Recognition of an Erythrobacteraceae protein by an antibody Fv

An aspartate, the second of an adjacent pair, stands out in a loop near the N terminus of the target, a short chain dehydrogenase-like proteobacteria domain-containing protein from Erythrobacteraceae. The site also takes in a strand and parts of two helices. All structures and binding effects described here, however plausible, are computed rather than measured.

Target: MAEVYSIDDLPAVPLDAAAAFQESHLQPIRDLLSGDAAALVVVLPPAPKDHDDWRRAIARDLGRAFAPKRVNVIARGSDRATGKLVEYLGGAPGITGQYLPTHD

Starting Fv: VH: EVQLQESGTELVKPGASVKISCKASGYNITSYGMHWVKQRPEQGLEWIGYILPGTGSTKYNEKFKVKATLTADQSSSTAYMQLNSLTSEDSAVYFCKRRVGGVPSFDYWGQGTTLTVSS VL: DIELTQSPSSLSASLGGKVTITCKASQDIYNFVGWYQHKPGKGPRLLIHYASRLQPGIPSRFRGSGSGRDYSFSISNLEGGDIATYYCLQYISRGTFGGGTKLEIK

Structure prediction before any mutation:
Amino acid sequence: MAEVYSIDDLPAVPLDAAAAFQESHLQPIRDLLSGDAAALVVVLPPAPKDHDDWRRAIARDLGRAFAPKRVNVIARGSDRATGKLVEYLGGAPGITGQYLPTHD
Amino acid sequence: EVQLQESGTELVKPGASVKISCKASGYNITSYGMHWVKQRPEQGLEWIGYILPGTGSTKYNEKFKVKATLTADQSSSTAYMQLNSLTSEDSAVYFCKRRVGGVPSFDYWGQGTTLTVSS
Amino acid sequence: DIELTQSPSSLSASLGGKVTITCKASQDIYNFVGWYQHKPGKGPRLLIHYASRLQPGIPSRFRGSGSGRDYSFSISNLEGGDIATYYCLQYISRGTFGGGTKLEIK
Repeated sequence: MAEVYSIDDLPAVPLDAAAAFQESHLQPIRDLLSGDAAALVVVLPPAPKDHDDWRRAIARDLGRAFAPKRVNVIARGSDRATGKLVEYLGGAPGITGQYLPTHD
Repeated sequence: EVQLQESGTELVKPGASVKISCKASGYNITSYGMHWVKQRPEQGLEWIGYILPGTGSTKYNEKFKVKATLTADQSSSTAYMQLNSLTSEDSAVYFCKRRVGGVPSFDYWGQGTTLTVSS
Repeated sequence: DIELTQSPSSLSASLGGKVTITCKASQDIYNFVGWYQHKPGKGPRLLIHYASRLQPGIPSRFRGSGSGRDYSFSISNLEGGDIATYYCLQYISRGTFGGGTKLEIK
């Protein structure tokens, strides 16, 4: 049983986006992972590649902190690409700690 | 505790403008979009648009793009919606809401602002 | 925009009974569906997210199901407090609501 946590928007500057994620979204994610879910997919808004480092780090840290629950992070793309990737990651045994962009 | 407190009931005349406020407390307003929703009994719920209070960036439902203007003031933690050129079609309950996907503890709505436009 | 066709527009049912409301999307929405309860004078209350996930504090007699374009919401063991208008919401993209279902209990 997988949960999905979708974030509509974050600040454009990578440092500000990372700070906003930690301040406002990390505790809700911990709360979801304290429940009965076996996995979580976090859906981040699209961002230029200068956000990739903080996004990958967060994905790895969440995956490690909540093992054996699986936690993966994606960047939103088209509705179809986003929907399919969320569905895949929610059901994919052994996949955790990944940051994946969506492709159209 | 997250709370969204809207301005009170408004009675206005056709052709006027009104500005509805939504004061947020219990979280950093810059971390979430603030959405606005219109409710009329026979029309159900209609999404108007959202604003990112940190940057002032907005996105609108095309139906409301001319009717509504969304603003925010970070220092007062308040989002605003101005409705222009009011007609009887604008009489409705207007909600602000903080949208957070499907996460239970973070889908918060204001109490609603009843707007009545009458001659 | 993604259109949601919600059926029926109104329902009448007995205490203790069961009702089912459907929501059909104009395209696949990949379980990004919420179900809201709305009573006059109050803000809408989210009951179910991600098609079938029950919100904390919501009784299990509320249920959601479905996939693809076709989603359902049911209430079992109806109580007087269930008199409300119910809405589906899709949130795979910019959110849109279904037309609503007004529930009355005899």

Numbering is sequential along each chain. Binder residues are marked HC (heavy chain) or LC (light chain), and unmarked residues are the target's. Each variant is compared with the reference, the best design so far, which at first is the starting Fv.

HC F106->R is likely, relative to the reference, to be highly detrimental to binding. The phenylalanine, in CDR-H3, rests against helix residue P28, whereas the arginine variant cannot be placed reliably on the target. A long, charged side chain may be a poor match for this nonpolar spot.

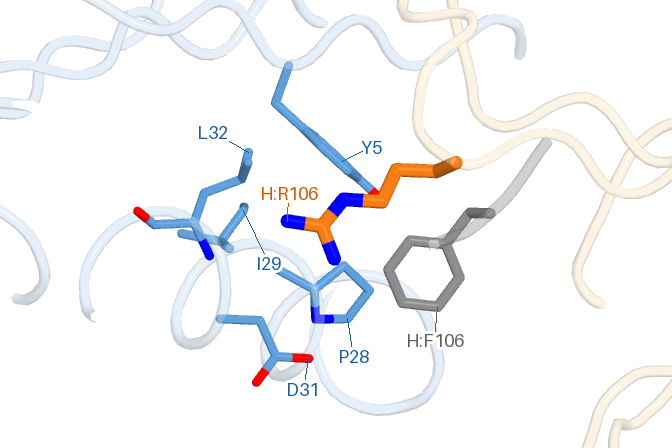
HC F106->R overlaid on the reference pose near Y5, P28 and L32, with the old side chain gray, the new one orange and target residues blue. Only one of the repeated predictions is pictured each time, with dashes for its possible hydrogen bonds; a bond that most other predictions lack is treated as absent in the text.

The predicted effect of HC L52->I/F106->G on affinity is strongly detrimental. In the reference, the CDR-H2 leucine lies against D9 and the phenylalanine against P28. With one reshaped and the other removed, no dependable binding mode emerges, and the two swaps cannot be judged separately.

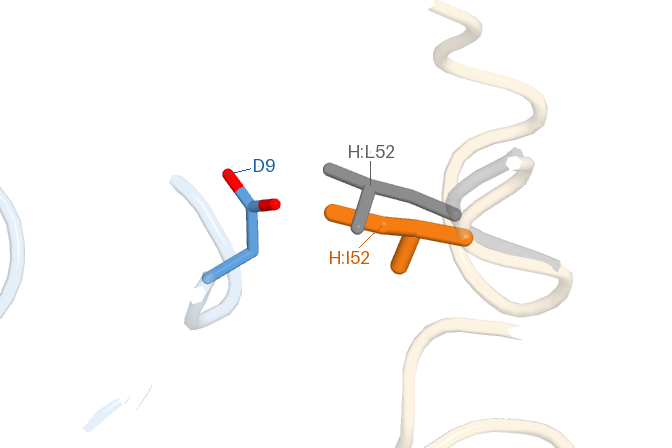
HC L52->I overlaid on the reference pose beside D9.

Given HC L52->R, the variant is expected to surpass the reference in binding. Leucine offers D9 only a hydrocarbon surface, while arginine forms a salt bridge with it, which probably explains the gain. Elsewhere, HC P104 meets Y5 and L32, HC Y50 loses its packing with D9, and LC R53 trades a hydrogen bond to the A2 backbone for a salt bridge with D36. This variant becomes the reference.

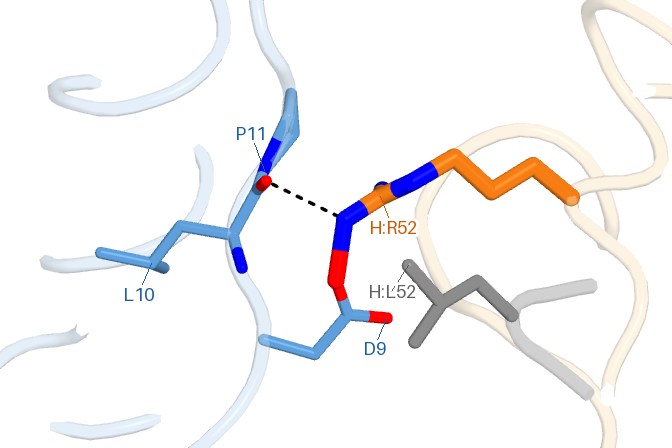
HC L52->R with D9, L10 and P11.

After HC G101->M/F106->G, both in CDR-H3, predicted binding improves. HC G101 has a main-chain hydrogen bond with D8 in the current reference, while the methionine only grazes V4, Y5 and S6. The new glycine gives up the P28 contact. These local losses do not explain the gain, but the Fv also shifts, bringing HC T30 against P11 and letting HC S31 hydrogen-bond to S24 and H25. The benefit may come from this closer engagement of CDR-H1. Both swaps are carried forward.

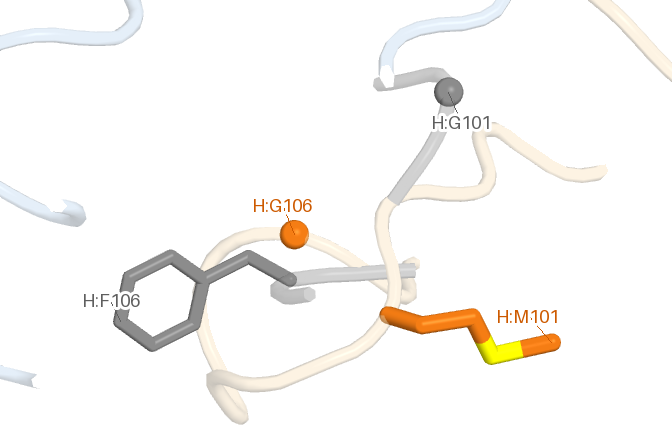
HC G101->M/F106->G, with the previous binder overlaid on the new pose.

The reversal HC G106->F is likely to be detrimental to binding. The ring regains P28, where glycine has no lasting contact, but LC R53 loses its salt bridge with D36 and returns to the A2 backbone. Glycine is thus preferred in this background, perhaps because it lets the Fv settle better elsewhere, and it is retained.

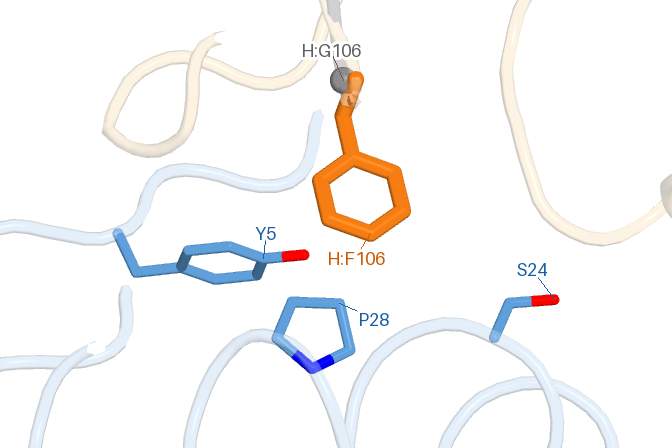
HC G106->F with Y5, S24 and P28.

The expected effect of LC Y30->T on affinity is a large loss. This CDR-L1 tyrosine lies across R80 and G83, and without it the Fv finds no convincing placement. A helical glycine leaves a flat patch that an aromatic ring can cover, and threonine is probably too short to do so.

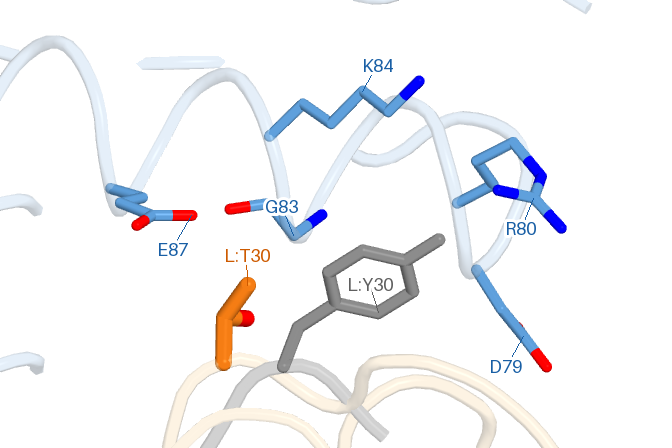
LC Y30->T with R80, G83 and E87.

Given HC G54->V/LC Y50->F, the variant is expected to fall far short of the reference in binding. The CDR-H2 glycine hydrogen-bonds to D9 through its backbone, whereas valine merely brushes that residue. In CDR-L2, the tyrosine contacts V4 and V86, but phenylalanine keeps only V4. HC T30 also leaves P11. Either swap, or both, could be responsible.

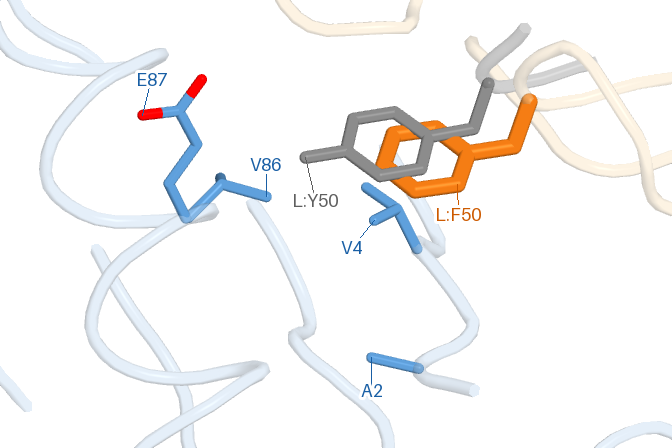
LC Y50->F with A2, V4, V86 and E87.

After HC G54->S, modelled binding improves. Serine keeps the backbone hydrogen bond to D9, adds hydrogen bonds to D9 and the L10 backbone, and fits against P11. Its small polar side chain seems well suited to the exposed polar groups of this loop. HC T30 gains a main-chain bond with L10 and LC Y30 reaches E87, although LC D28 also comes near the like charge of E87. The serine joins the reference.

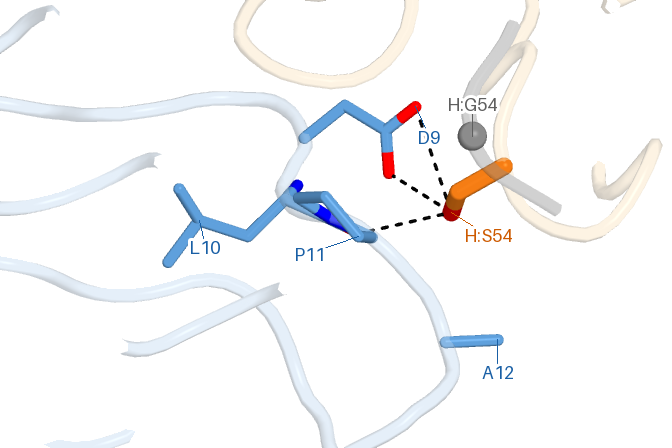
HC G54->S with D9, L10, P11 and A12.

HC V100->I is likely to be neutral for binding. The CDR-H3 valine sits against Y5, and isoleucine extends the contact along the strand to I7. The extra nonpolar surface apparently adds little, and valine stays.

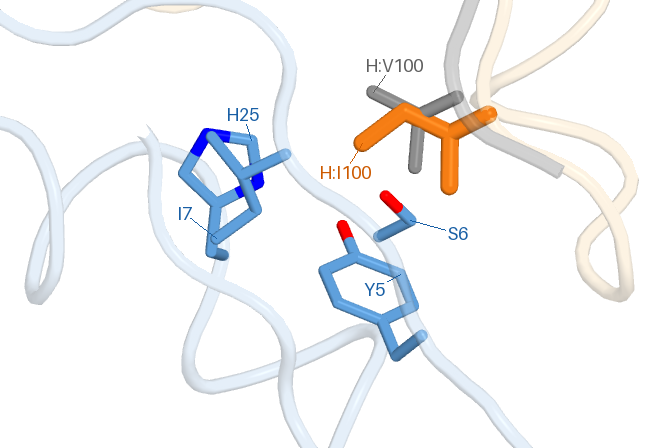
HC V100->I with Y5, S6, I7 and H25.

The computed effect of HC R52->L/S54->G on affinity is detrimental. By now the arginine pairs with D9, leans on P45 and hydrogen-bonds to the P46 backbone, while leucine simply rests against D8 and D9. Glycine retains only its backbone bond to D9, and HC T30 loses its bond with L10. Undoing both earlier gains appears to thin the polar network around the acidic loop.

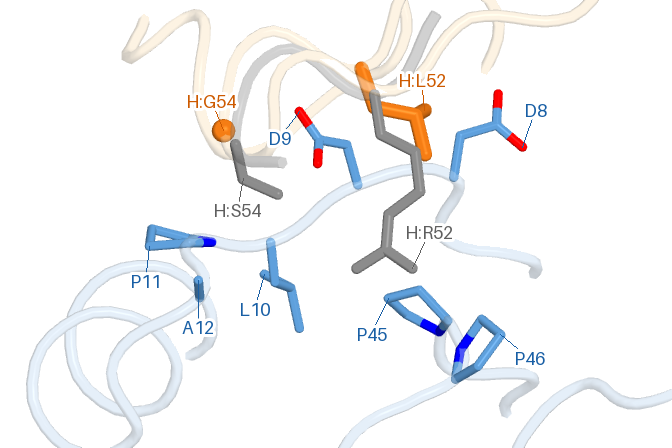
HC R52->L/S54->G with D8 through A12, P45 and P46.

Given HC R52->L/V100->I, the variant is expected to bind less well than the reference. Leucine still touches D9 but forfeits the salt bridge and the contacts with P45 and P46, and HC T30 parts from L10 and P11. Isoleucine, like valine, contacts Y5. Since that swap is neutral alone, the missing arginine is the probable cause.

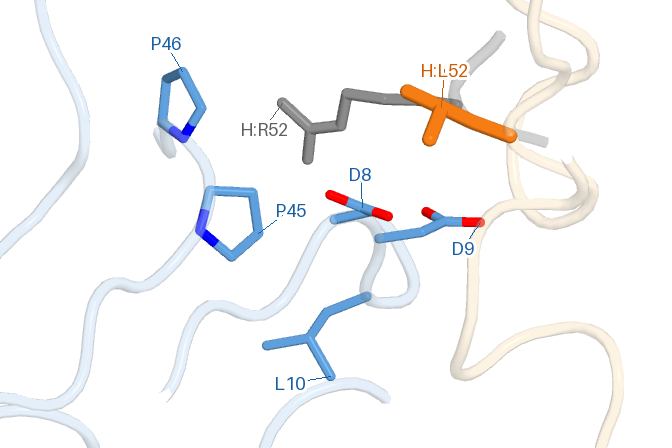
HC R52->L with D8, D9, P45 and P46.

After LC N31->L, predicted binding remains comparable. Both side chains only skim E87 from CDR-L1, suggesting a peripheral position. The like-charge approach of LC D28 to E87 disappears without evident benefit, and the asparagine is kept.

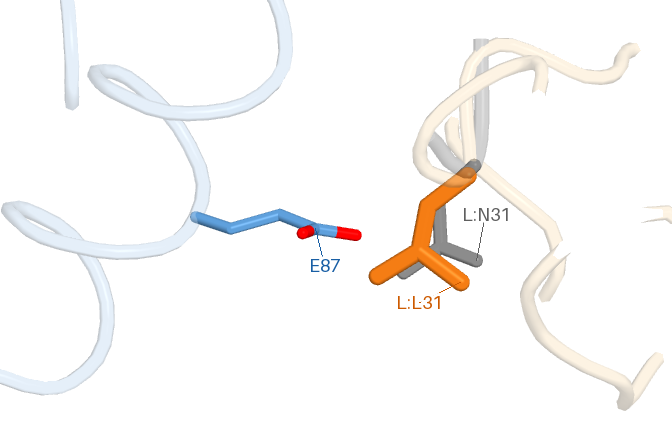
LC N31->L beside E87.

HC T55->Y is likely to be very damaging to binding. The CDR-H2 threonine makes slight contact with A12, and tyrosine finds no stable partner. The Fv shifts, and although HC P104 gains L32, HC T30 loses L10 and P11 and HC S31 loses S24. The bulky ring may not fit the arrangement that keeps CDR-H1 engaged.

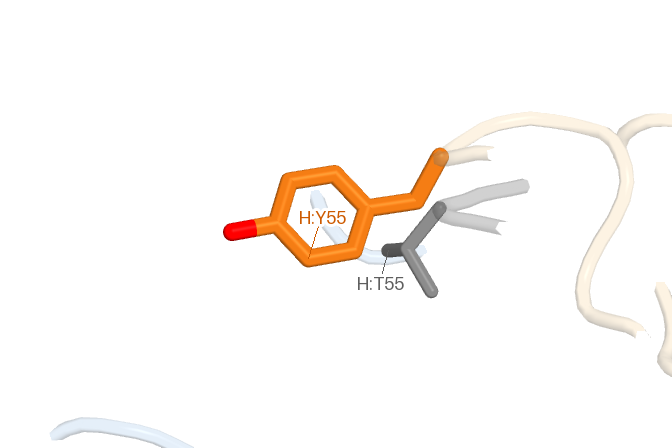
HC T55->Y, with the reference binder overlaid on the new pose.

The predicted effect of HC G33->K on affinity is unfavorable. The CDR-H1 glycine lies at the fringe of D8 and D9. Lysine presses against D9 and bonds to it through the backbone, but forms no salt bridge. The Fv moves, gaining contacts through HC Y32, HC M101 and HC P104 while losing those of HC T30 and the bond from HC S31 to S24. A positive charge near the aspartates seems to need suitable geometry as well.

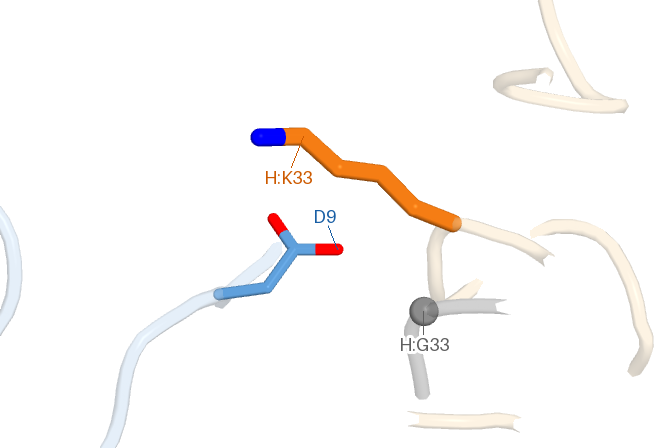
HC G33->K beside D9, with the reference binder overlaid on the new pose.

Given LC Y30->N, the variant is expected to bind far more weakly than the reference. Tyrosine spans R80, G83 and E87, whereas asparagine scarcely reaches G83, and HC S31 also loses its bond to S24. As with threonine, a small polar group appears unable to replace the broad ring.

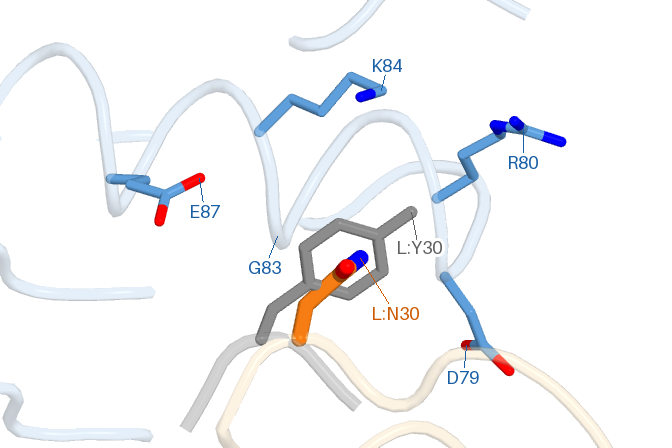
LC Y30->N with R80, G83, K84 and E87.

After HC R52->Q, computed binding deteriorates. Glutamine touches D9 and hydrogen-bonds to the D8 backbone, but the salt bridge and the reach to P45 and P46 are gone, as are the HC T30 contacts. Polarity alone seems a poor substitute for arginine's charge and length.

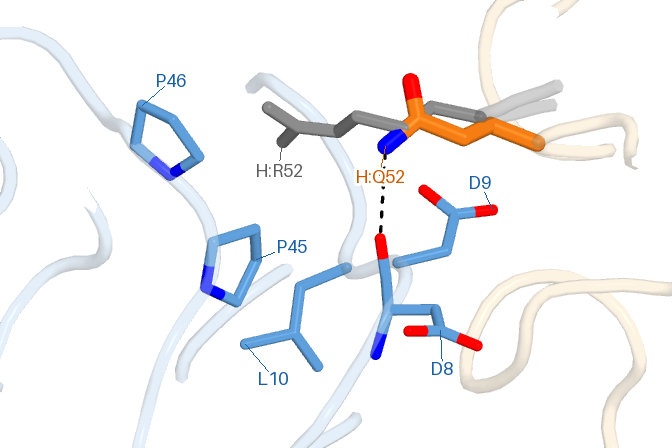
HC R52->Q with D8, D9, P45 and P46.

LC I92->R is likely to be severely detrimental to binding. The CDR-L3 isoleucine nestles against D79 and T82 while its backbone hydrogen-bonds to R76. The arginine variant yields no trustworthy complex. Although D79 is acidic, a long cation may fit this space badly or be repelled by R76.

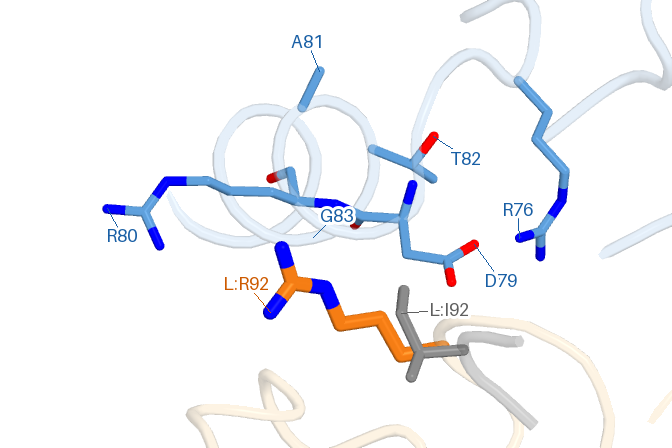
LC I92->R overlaid on the reference pose near R76, D79 and T82.

The best design overall carries HC L52->R/G54->S/G101->M/F106->G with an unchanged LC, and is predicted to bind far better than the starting Fv.

Final Fv: VH: EVQLQESGTELVKPGASVKISCKASGYNITSYGMHWVKQRPEQGLEWIGYIRPSTGSTKYNEKFKVKATLTADQSSSTAYMQLNSLTSEDSAVYFCKRRVMGVPSGDYWGQGTTLTVSS VL: DIELTQSPSSLSASLGGKVTITCKASQDIYNFVGWYQHKPGKGPRLLIHYASRLQPGIPSRFRGSGSGRDYSFSISNLEGGDIATYYCLQYISRGTFGGGTKLEIK

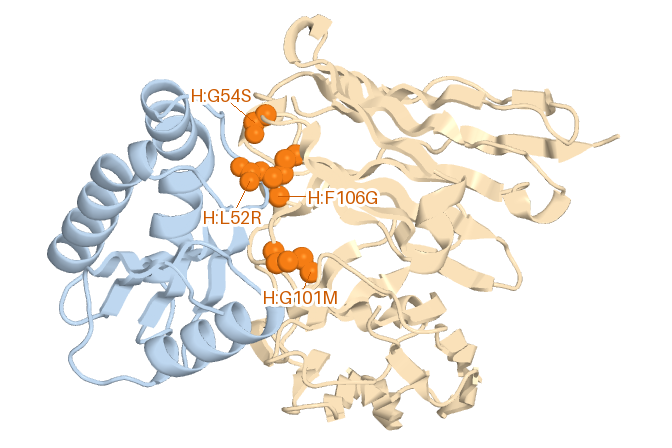
The final complex, with the target pale blue, the binder pale orange and side chains that differ from the start as orange spheres.

The predictions favor a binder that meets the target's acidic loop with well-placed charges and hydrogen bonds. Arginine at HC 52 pairs with D9, serine at HC 54 bonds to D9 and L10, and HC R99 and LC R94 form salt bridges with D8. Glycine at HC 106 is preferred to phenylalanine alongside HC R52 and HC M101, though the methionine's own contribution is unresolved. The favored pose keeps HC T30 against the loop and HC S31 against S24 and H25.

Elsewhere, the predictions favor tyrosine at LC 30 over G83 and isoleucine at LC 92 beside T82. Nonpolar and aromatic side chains cover the strand, with HC V100 and HC V103 on Y5, and LC F32 and LC Y50 on V4. Isoleucine at HC 100 and leucine at LC 31 are tolerated without gain. The models argue against small polar residues at LC 30, uncharged replacements at HC 52, lysine at HC 33, tyrosine at HC 55, arginine at HC 106 or LC 92, and the combination of valine at HC 54 with phenylalanine at LC 50.